# A nanobody against a Bradyrhizobium response regulator

The starting design is a nanobody (VHH) modelled against a response regulator transcription factor, possibly just one domain of it, from an unclassified Bradyrhizobium.

Target: MQACDHIIIVDDDPSILKAVARLLRREGYKPVPFSSVTAFKANAELERAACVILDINLQDGSGIELRQYLNASRADVPVIFITGNEEPAVRQAALNAGCVALVSKPFSASELLVPIKKAVGA

Starting nanobody: EVQLVESGGGLVQPGGSLRLSCAASDYLFRFNILGWYRQAPGKGREFVAAIIGDDGLKYADSVKGRFTISRDNSKNTVYLQMNSLRAEDTAVYYCAAIRLGGPIRYYWGQGTQVTVSS

Modelled complex:
């Protein structure tokens, strides 16, 4: 059985995907980026996901929608939300949906890496 | 089109109470978040309170302990009970509903004026 060794990132901002992927590779992780809800649902290998990083606001959906989608097959997977959304009610909805952390954009490397290390059991 | 209509605003003395109502044109359960916002003259709209999902509650620090959000699903109505009102609570109060399925969608009412003055 293949280990859970992917860290999935879903964000429609290509500079975020690139920066996060570079950060994760430097730390020895396997990043798997998706730029949309549709691409994630069609292509993600959820059985290999050690952690899923979700942007809340996406052009074709939301990270909160994707968190609920995960409940069908990988309810156990650790989720980290990243967001520039400052609406307190939306942020609270993300927390209520279940996550290891909610990380505000812009974020430092440690603000993302600390919850990732906690999520993957390092 | 989702419509939200606020009522119950008015003039009240400091320390007084008001209850705001928001009637929705659709079933409340179709929204992920039901909330109240307010806008004082010359200021941006600010968050006041929300119901999140079935039972989650969130309040702004400035109103915690004084305001209570609630709902009656049978009447498709959201309420804001405002107690111990202060002059700084003076604002237009807006009902909001948010759908989180698909791209995030915000629905706003027209607002009701609350004035706290001697």
């Amino acid at each position: 059985m293949q280990a859970c060794d992917h860290i999935i990132i879903v964000d429609d901002d290509p500079s975020i995907l690139k920066a996060v992927a570079r950060l994760l590779r430097r730390e020895g992780y396997k990043p798997v980026p998706f730029s949309s809800v549709t691409a994630f649902k069609a292509n993600a290998e959820l059985e290999r996901a050690a952690c899923v990083i979700l942007d809340i606001n996406l052009q074709d959906g939301s990270g909160i929608e994707l968190r609920q989608y995960l409940n069908a097959s990988r309810a156990d997977v650790p989720v980290i939300f990243i967001t520039g959304n400052e609406e307190p009610a939306v942020r609270q909805a993300a927390l209520n949906a279940g996550c290891v952390a909610l990380v505000s954009k812009p974020f430092s490397a440690s603000e993302l890496l600390v919850p990732i290390k906690k999520a993957v059991g390092a | 089109e989702v419509q939200l209509v606020e009522s119950g605003g008015g003039l009240v003395q400091p320390g007084g109470s008001l209850r705001l109502s928001c009637a929705a044109s659709d079933y409340l359960f179709r929204f992920n978040i039901l909330g109240w916002y307010r806008q004082a003259p010359g200021k941006g709209r600010e968050f006041v309170a929300a119901i999140i999902g079935d039972d989650g509650l969130k309040y702004a620090d400035s109103v915690k302990g004084r305001f209570t959000i609630s709902r009656d699903n049978s009447k498709n109505t959201v309420y804001l009970q405002m107690n111990s009102l202060r002059a700084e609570d003076t604002a237009v109060y807006y009902c909001a509903a948010i759908r989180l399925g698909g791209p995030i969608r915000y629905y706003w009412g027209q607002g009701t004026q609350v004035t706290v003055s001697s």

Numbering is sequential along each chain and follows no antibody scheme. All structures and outcomes here are computed predictions, and real binding may differ.

The nanobody sits against a target helix, with I33 of CDR1 on target A89 and V90, I52 of CDR2 on Q92 and A93, and I98 of CDR3 on V90. From the framework, F47 rests on target P88 and Y37 hydrogen-bonds to target E87.

CDR3 covers a neighbouring patch. The backbones of L100 and G102 hydrogen-bond to target S62 and E65 respectively, and Y106 to target N85. L100 also leans on target I64, P103 on D60 and G61, and I104 on S62.

Every swap is in the nanobody. Each mutant is built on and compared with the working design, the best so far.

## The three binding loops

Should I expect I52->V with G102->Y to leave binding intact, or change it?

Result: Change it, much for the worse, by prediction. The mutant cannot be placed reliably on the target. Valine shortens the side chain lying on target Q92 and A93, while tyrosine adds a ring where glycine's backbone binds target E65. Either could be responsible.

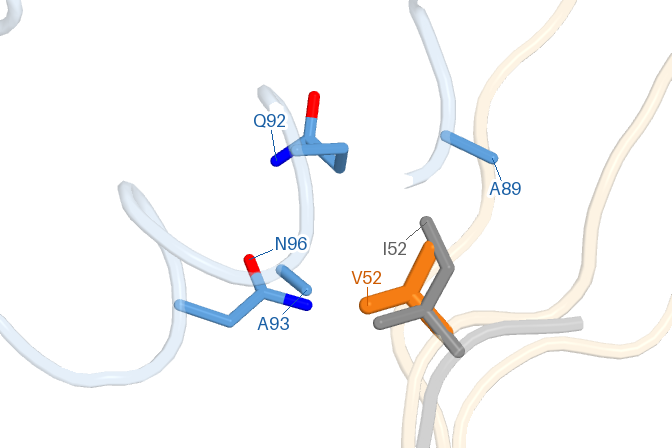
The I52->V swap, old side chain gray and new one orange, with target A89, Q92, A93 and N96 in blue. Dashes in these pictures mark polar contacts in a single prediction; some don't hold up in repeat predictions, and the text doesn't count them.

Is the I104->R mutant expected to keep, gain or lose binding?

Result: It is likely to lose a great deal, and its position on the target becomes uncertain. I104 lies against target S62, in a spot that may suit a compact hydrophobic group better than a long, charged one.

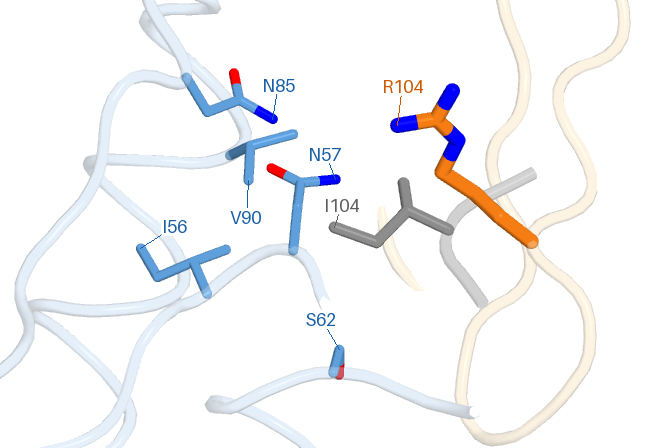
I104->R, overlaid on the earlier design's pose, near target I56, S62 and V90.

How does I33->V affect predicted binding strength?

Result: It falls sharply. Isoleucine fits against target A89 and V90, whereas valine, one carbon smaller, only grazes A89. That extra reach seems necessary to meet these small hydrophobic side chains.

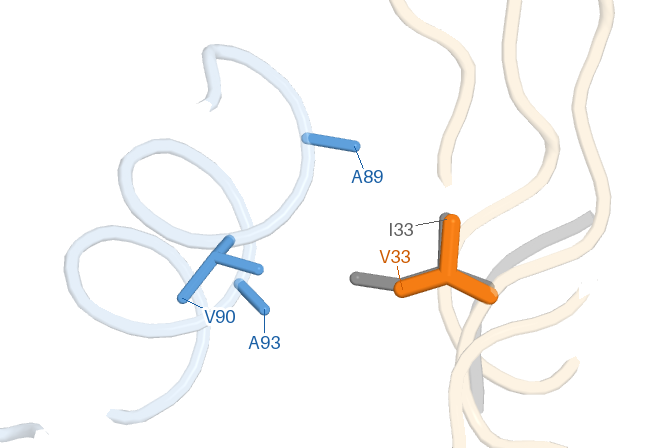
I33->V beside target A89, V90 and A93.

## Position 58 and CDR3

Would K58->R give me a better binder?

Result: No, a worse one is predicted. This CDR2 lysine only brushes target P88 and Q92. Arginine keeps the positive charge and settles against Q92, so the closer contact brings no benefit and does not explain the decline.

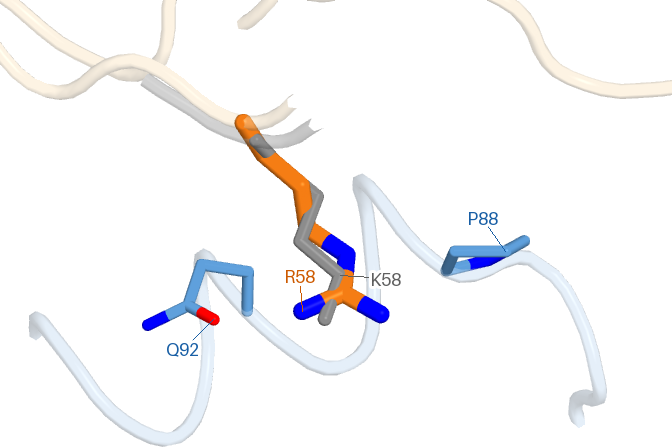
K58->R with target P88 and Q92.

Is P103->V with Y106->F expected to increase affinity?

Result: No, a large decrease is expected, with no dependable binding pose. Valine gives up the rigid proline ring that rests on target D60 and G61, and phenylalanine lacks the hydroxyl for a bond to target N85. Loop shape, the hydrogen bond or both may matter.

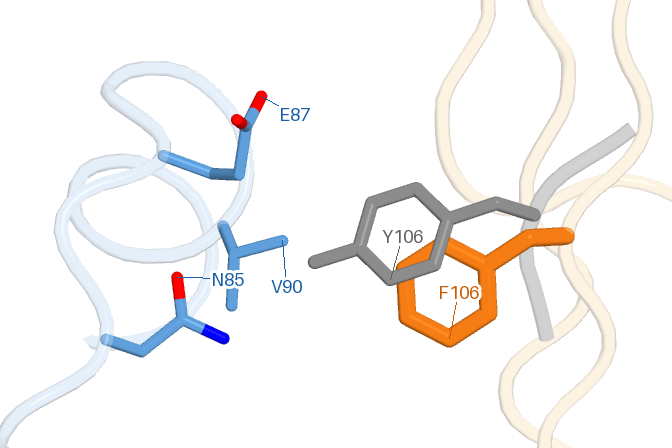
Y106->F, overlaid on the earlier design's pose, with target N85, E87 and V90.

What does K58->N with L100->M do to predicted affinity?

Result: It lowers it greatly. N58 merely skims target P88, A89 and Q92. M100 keeps leucine's contacts with target S62 and I64 and adds V90, but G102 loses its backbone bond to target E65. That may signal a shift in CDR3, though neither swap can be singled out.

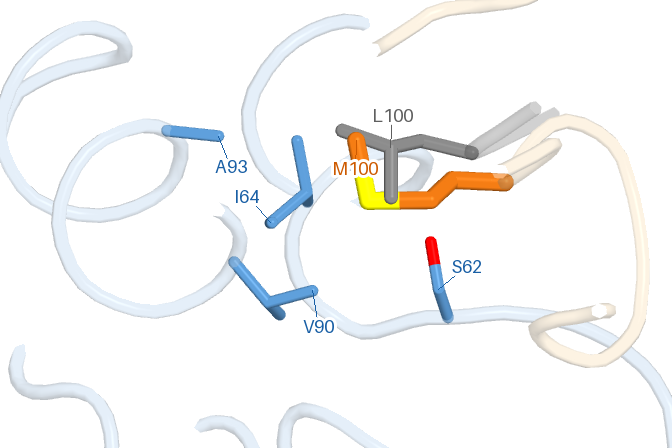
L100->M among target S62, I64, V90 and A93.

## CDR1 and the middle of CDR3

Should I expect N32->D with G101->N to leave binding intact, or change it?

Result: Change it for the better, by prediction, and both swaps enter the working design. Position 32 has no lasting target contact before or after, and position 101 only grazes target E65 either way. These contacts do not explain the gain or show which swap supplies it.

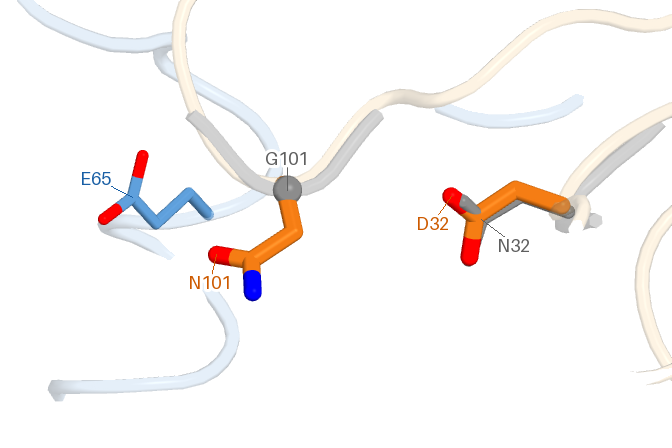
G101->N and N32->D, with target E65.

With D32 and N101 in place, is an I33->V mutant expected to keep, gain or lose binding?

Result: It is likely to lose binding. Valine again gives up target V90 and scarcely reaches A89. Seeing this in both backgrounds supports the idea that the pocket needs isoleucine's length.

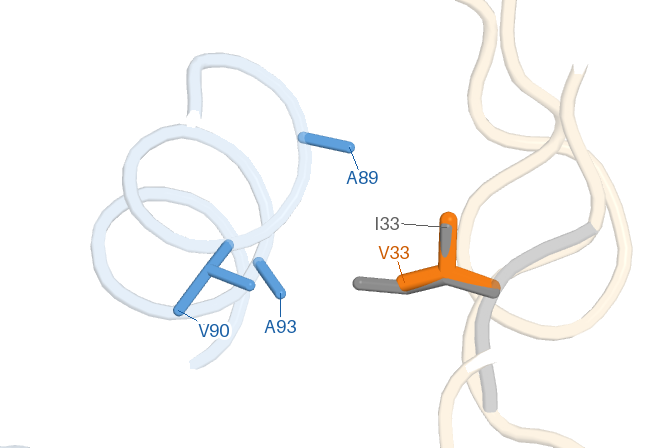
I33->V in the updated design, beside target A89, V90 and A93.

How does L100->P affect predicted binding strength?

Result: It drops steeply, and no reliable pose emerges. In the working design, L100 lies against target I64 and V90, and its backbone binds target S62. Proline has less reach, lacks a backbone NH and restricts the loop, any of which could upset this arrangement.

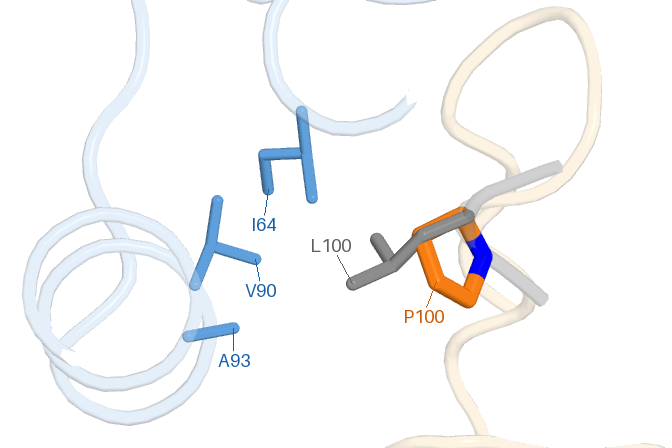
L100->P near target I64, V90 and A93.

## CDR2 against the target helix

Would A50->L with I52->V give me a better binder?

Result: No, a far worse one is predicted. L50 presses on target A89, which alanine hardly reaches, and V52 still meets target Q92 and A93. The nanobody's I104 and Y106 also gain contact with target V90. The added contacts do not account for the loss, although a bulkier residue 50 might disturb how the nanobody sits.

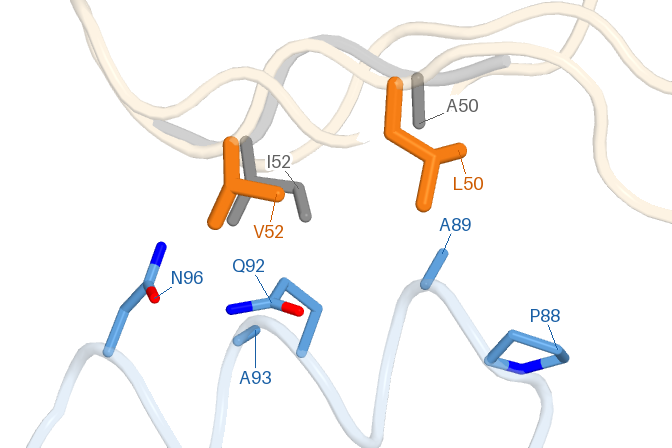
I52->V and A50->L alongside target P88, A89, Q92 and A93.

Is K58->L expected to increase affinity?

Result: Yes, an increase is expected, and L58 joins the working design. Lysine by now rests on target Q92, while leucine lies against target P88. A nonpolar side chain plausibly suits the proline ring, which would fit with arginine and asparagine bringing no gain in their mutants.

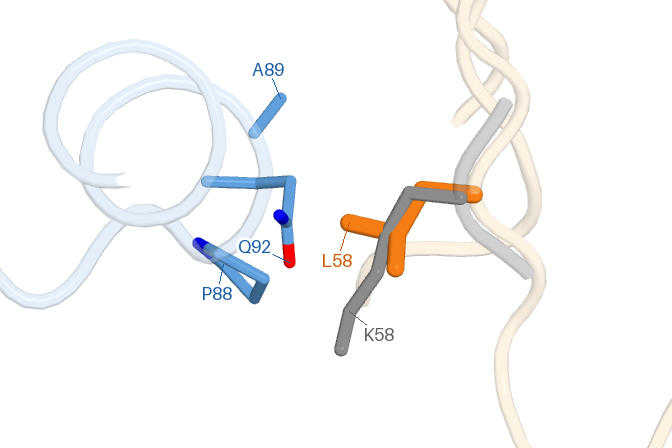
K58->L next to target P88, A89 and Q92.

## Around CDR3 and CDR1

What does G102->H do to predicted affinity?

Result: It lowers it greatly. The backbone bond to target E65 disappears, and histidine makes only glancing contact with target D60, G61, S62 and E65. Glycine probably allows a backbone shape or a close approach that a side chain hinders.

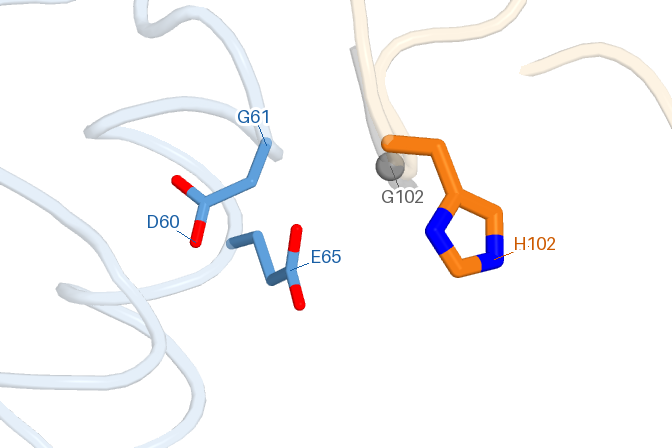
G102->H beside target D60, G61 and E65.

Should I expect G102->T with I104->N to leave binding intact, or change it?

Result: Change it, much for the worse, by prediction, leaving no trustworthy pose. Threonine puts a branched side chain where glycine binds target E65. Asparagine makes position 104 polar, where isoleucine now nestles against target I56 and S62. Both could contribute.

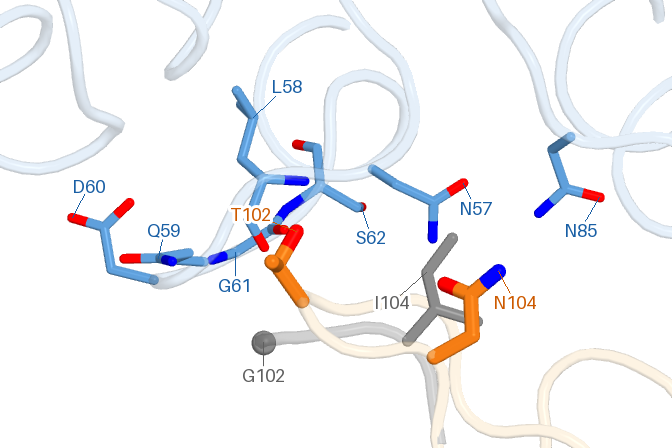
G102->T and I104->N, overlaid on the earlier design's pose, near target N57 to S62 and N85.

Is the G102->Y, P103->Y mutant expected to keep, gain or lose binding?

Result: It is likely to lose much of it. Y102 keeps the bond to target E65 and adds a backbone-to-backbone bond with target G61. Y103, however, only brushes target L58, Q59 and G61, where proline sits snugly on D60 and G61. Keeping the E65 bond is apparently not enough, and the glycine-proline shape may count too.

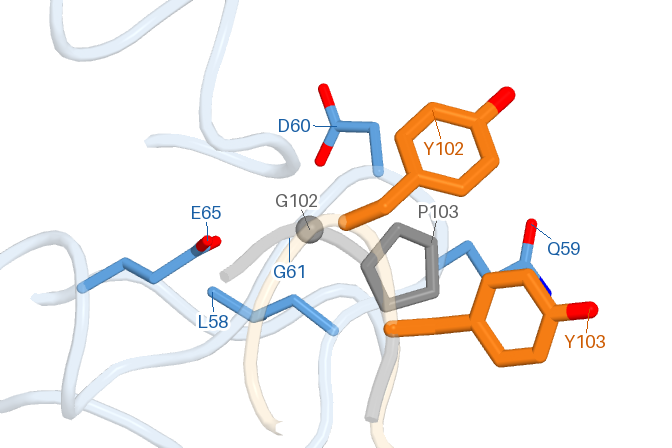
G102->Y and P103->Y with target L58 to G61 and E65.

How does F29->Y affect predicted binding strength?

Result: It is about the same, and the working design keeps F29. Neither ring makes lasting contact with the target from this CDR1 position, so the added hydroxyl probably has little to act on.

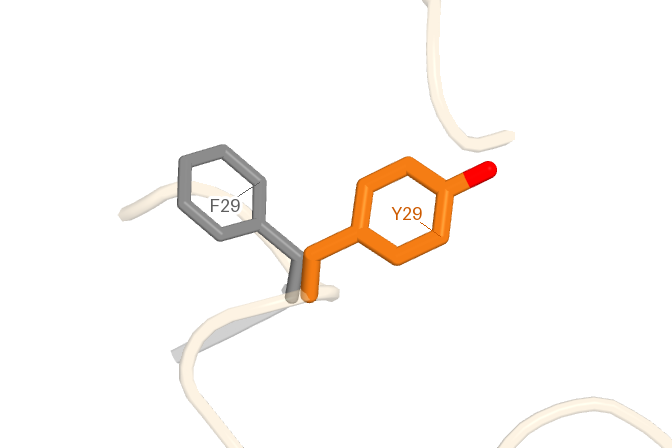
F29->Y, with no target residue close enough to show.

Would I98->S with G102->S give me a better binder?

Result: No, a much worse one is predicted. S98 loses isoleucine's hold on target V90, and S102 only skims target G61, S62 and E65, without the hydrogen bond. The nanobody's I104 gains contact with V90, but L100 loses it, and Y106 no longer binds target N85. This suggests a rearranged CDR3, to which either swap could contribute.

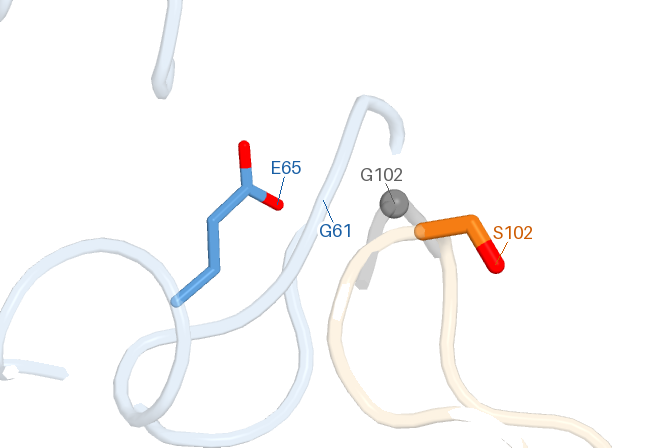
G102->S near target G61 and E65.

## What this target wants

The best design carries N32->D, K58->L and G101->N. It is predicted to bind far better than the start, with a confidently modelled interface.

Best nanobody: EVQLVESGGGLVQPGGSLRLSCAASDYLFRFDILGWYRQAPGKGREFVAAIIGDDGLLYADSVKGRFTISRDNSKNTVYLQMNSLRAEDTAVYYCAAIRLNGPIRYYWGQGTQVTVSS

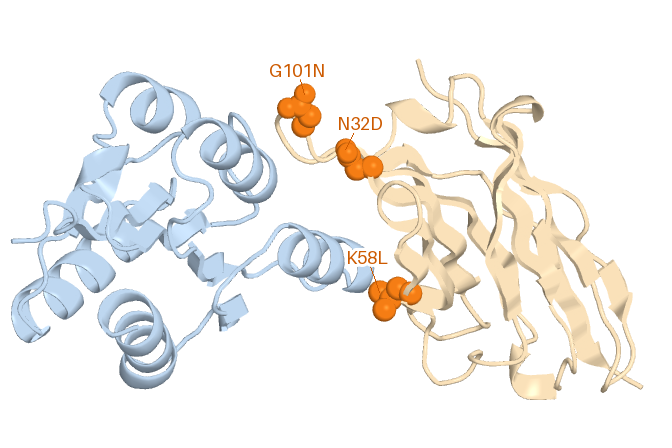
The whole final complex, target pale blue and nanobody pale orange, with the changed side chains as orange spheres.

The predictions favor hydrophobic side chains along the target helix from P88 to A93, supplied by the nanobody's I33, F47, I52, L58 and I98. Single swaps support isoleucine over valine at 33, and leucine over a positively charged residue at 58. Y37 and Y106 supply hydrogen bonds to target E87 and N85, though neither is tested alone.

In CDR3, they favor keeping L100 on target I64 and V90, P103 on target D60 and G61, and I104 on target I56 and S62, along with the backbone bonds from L100 and G102. Glycine looks especially important at 102, since every mutant replacing it fares far worse. D32 and N101 help as a pair, for reasons that remain unclear.

The predictions argue against shortening I33, putting proline at 100 or arginine at 104, and adding a side chain at 102. Extra contact alone is a poor guide, as several mutants gain contacts and still lose predicted binding.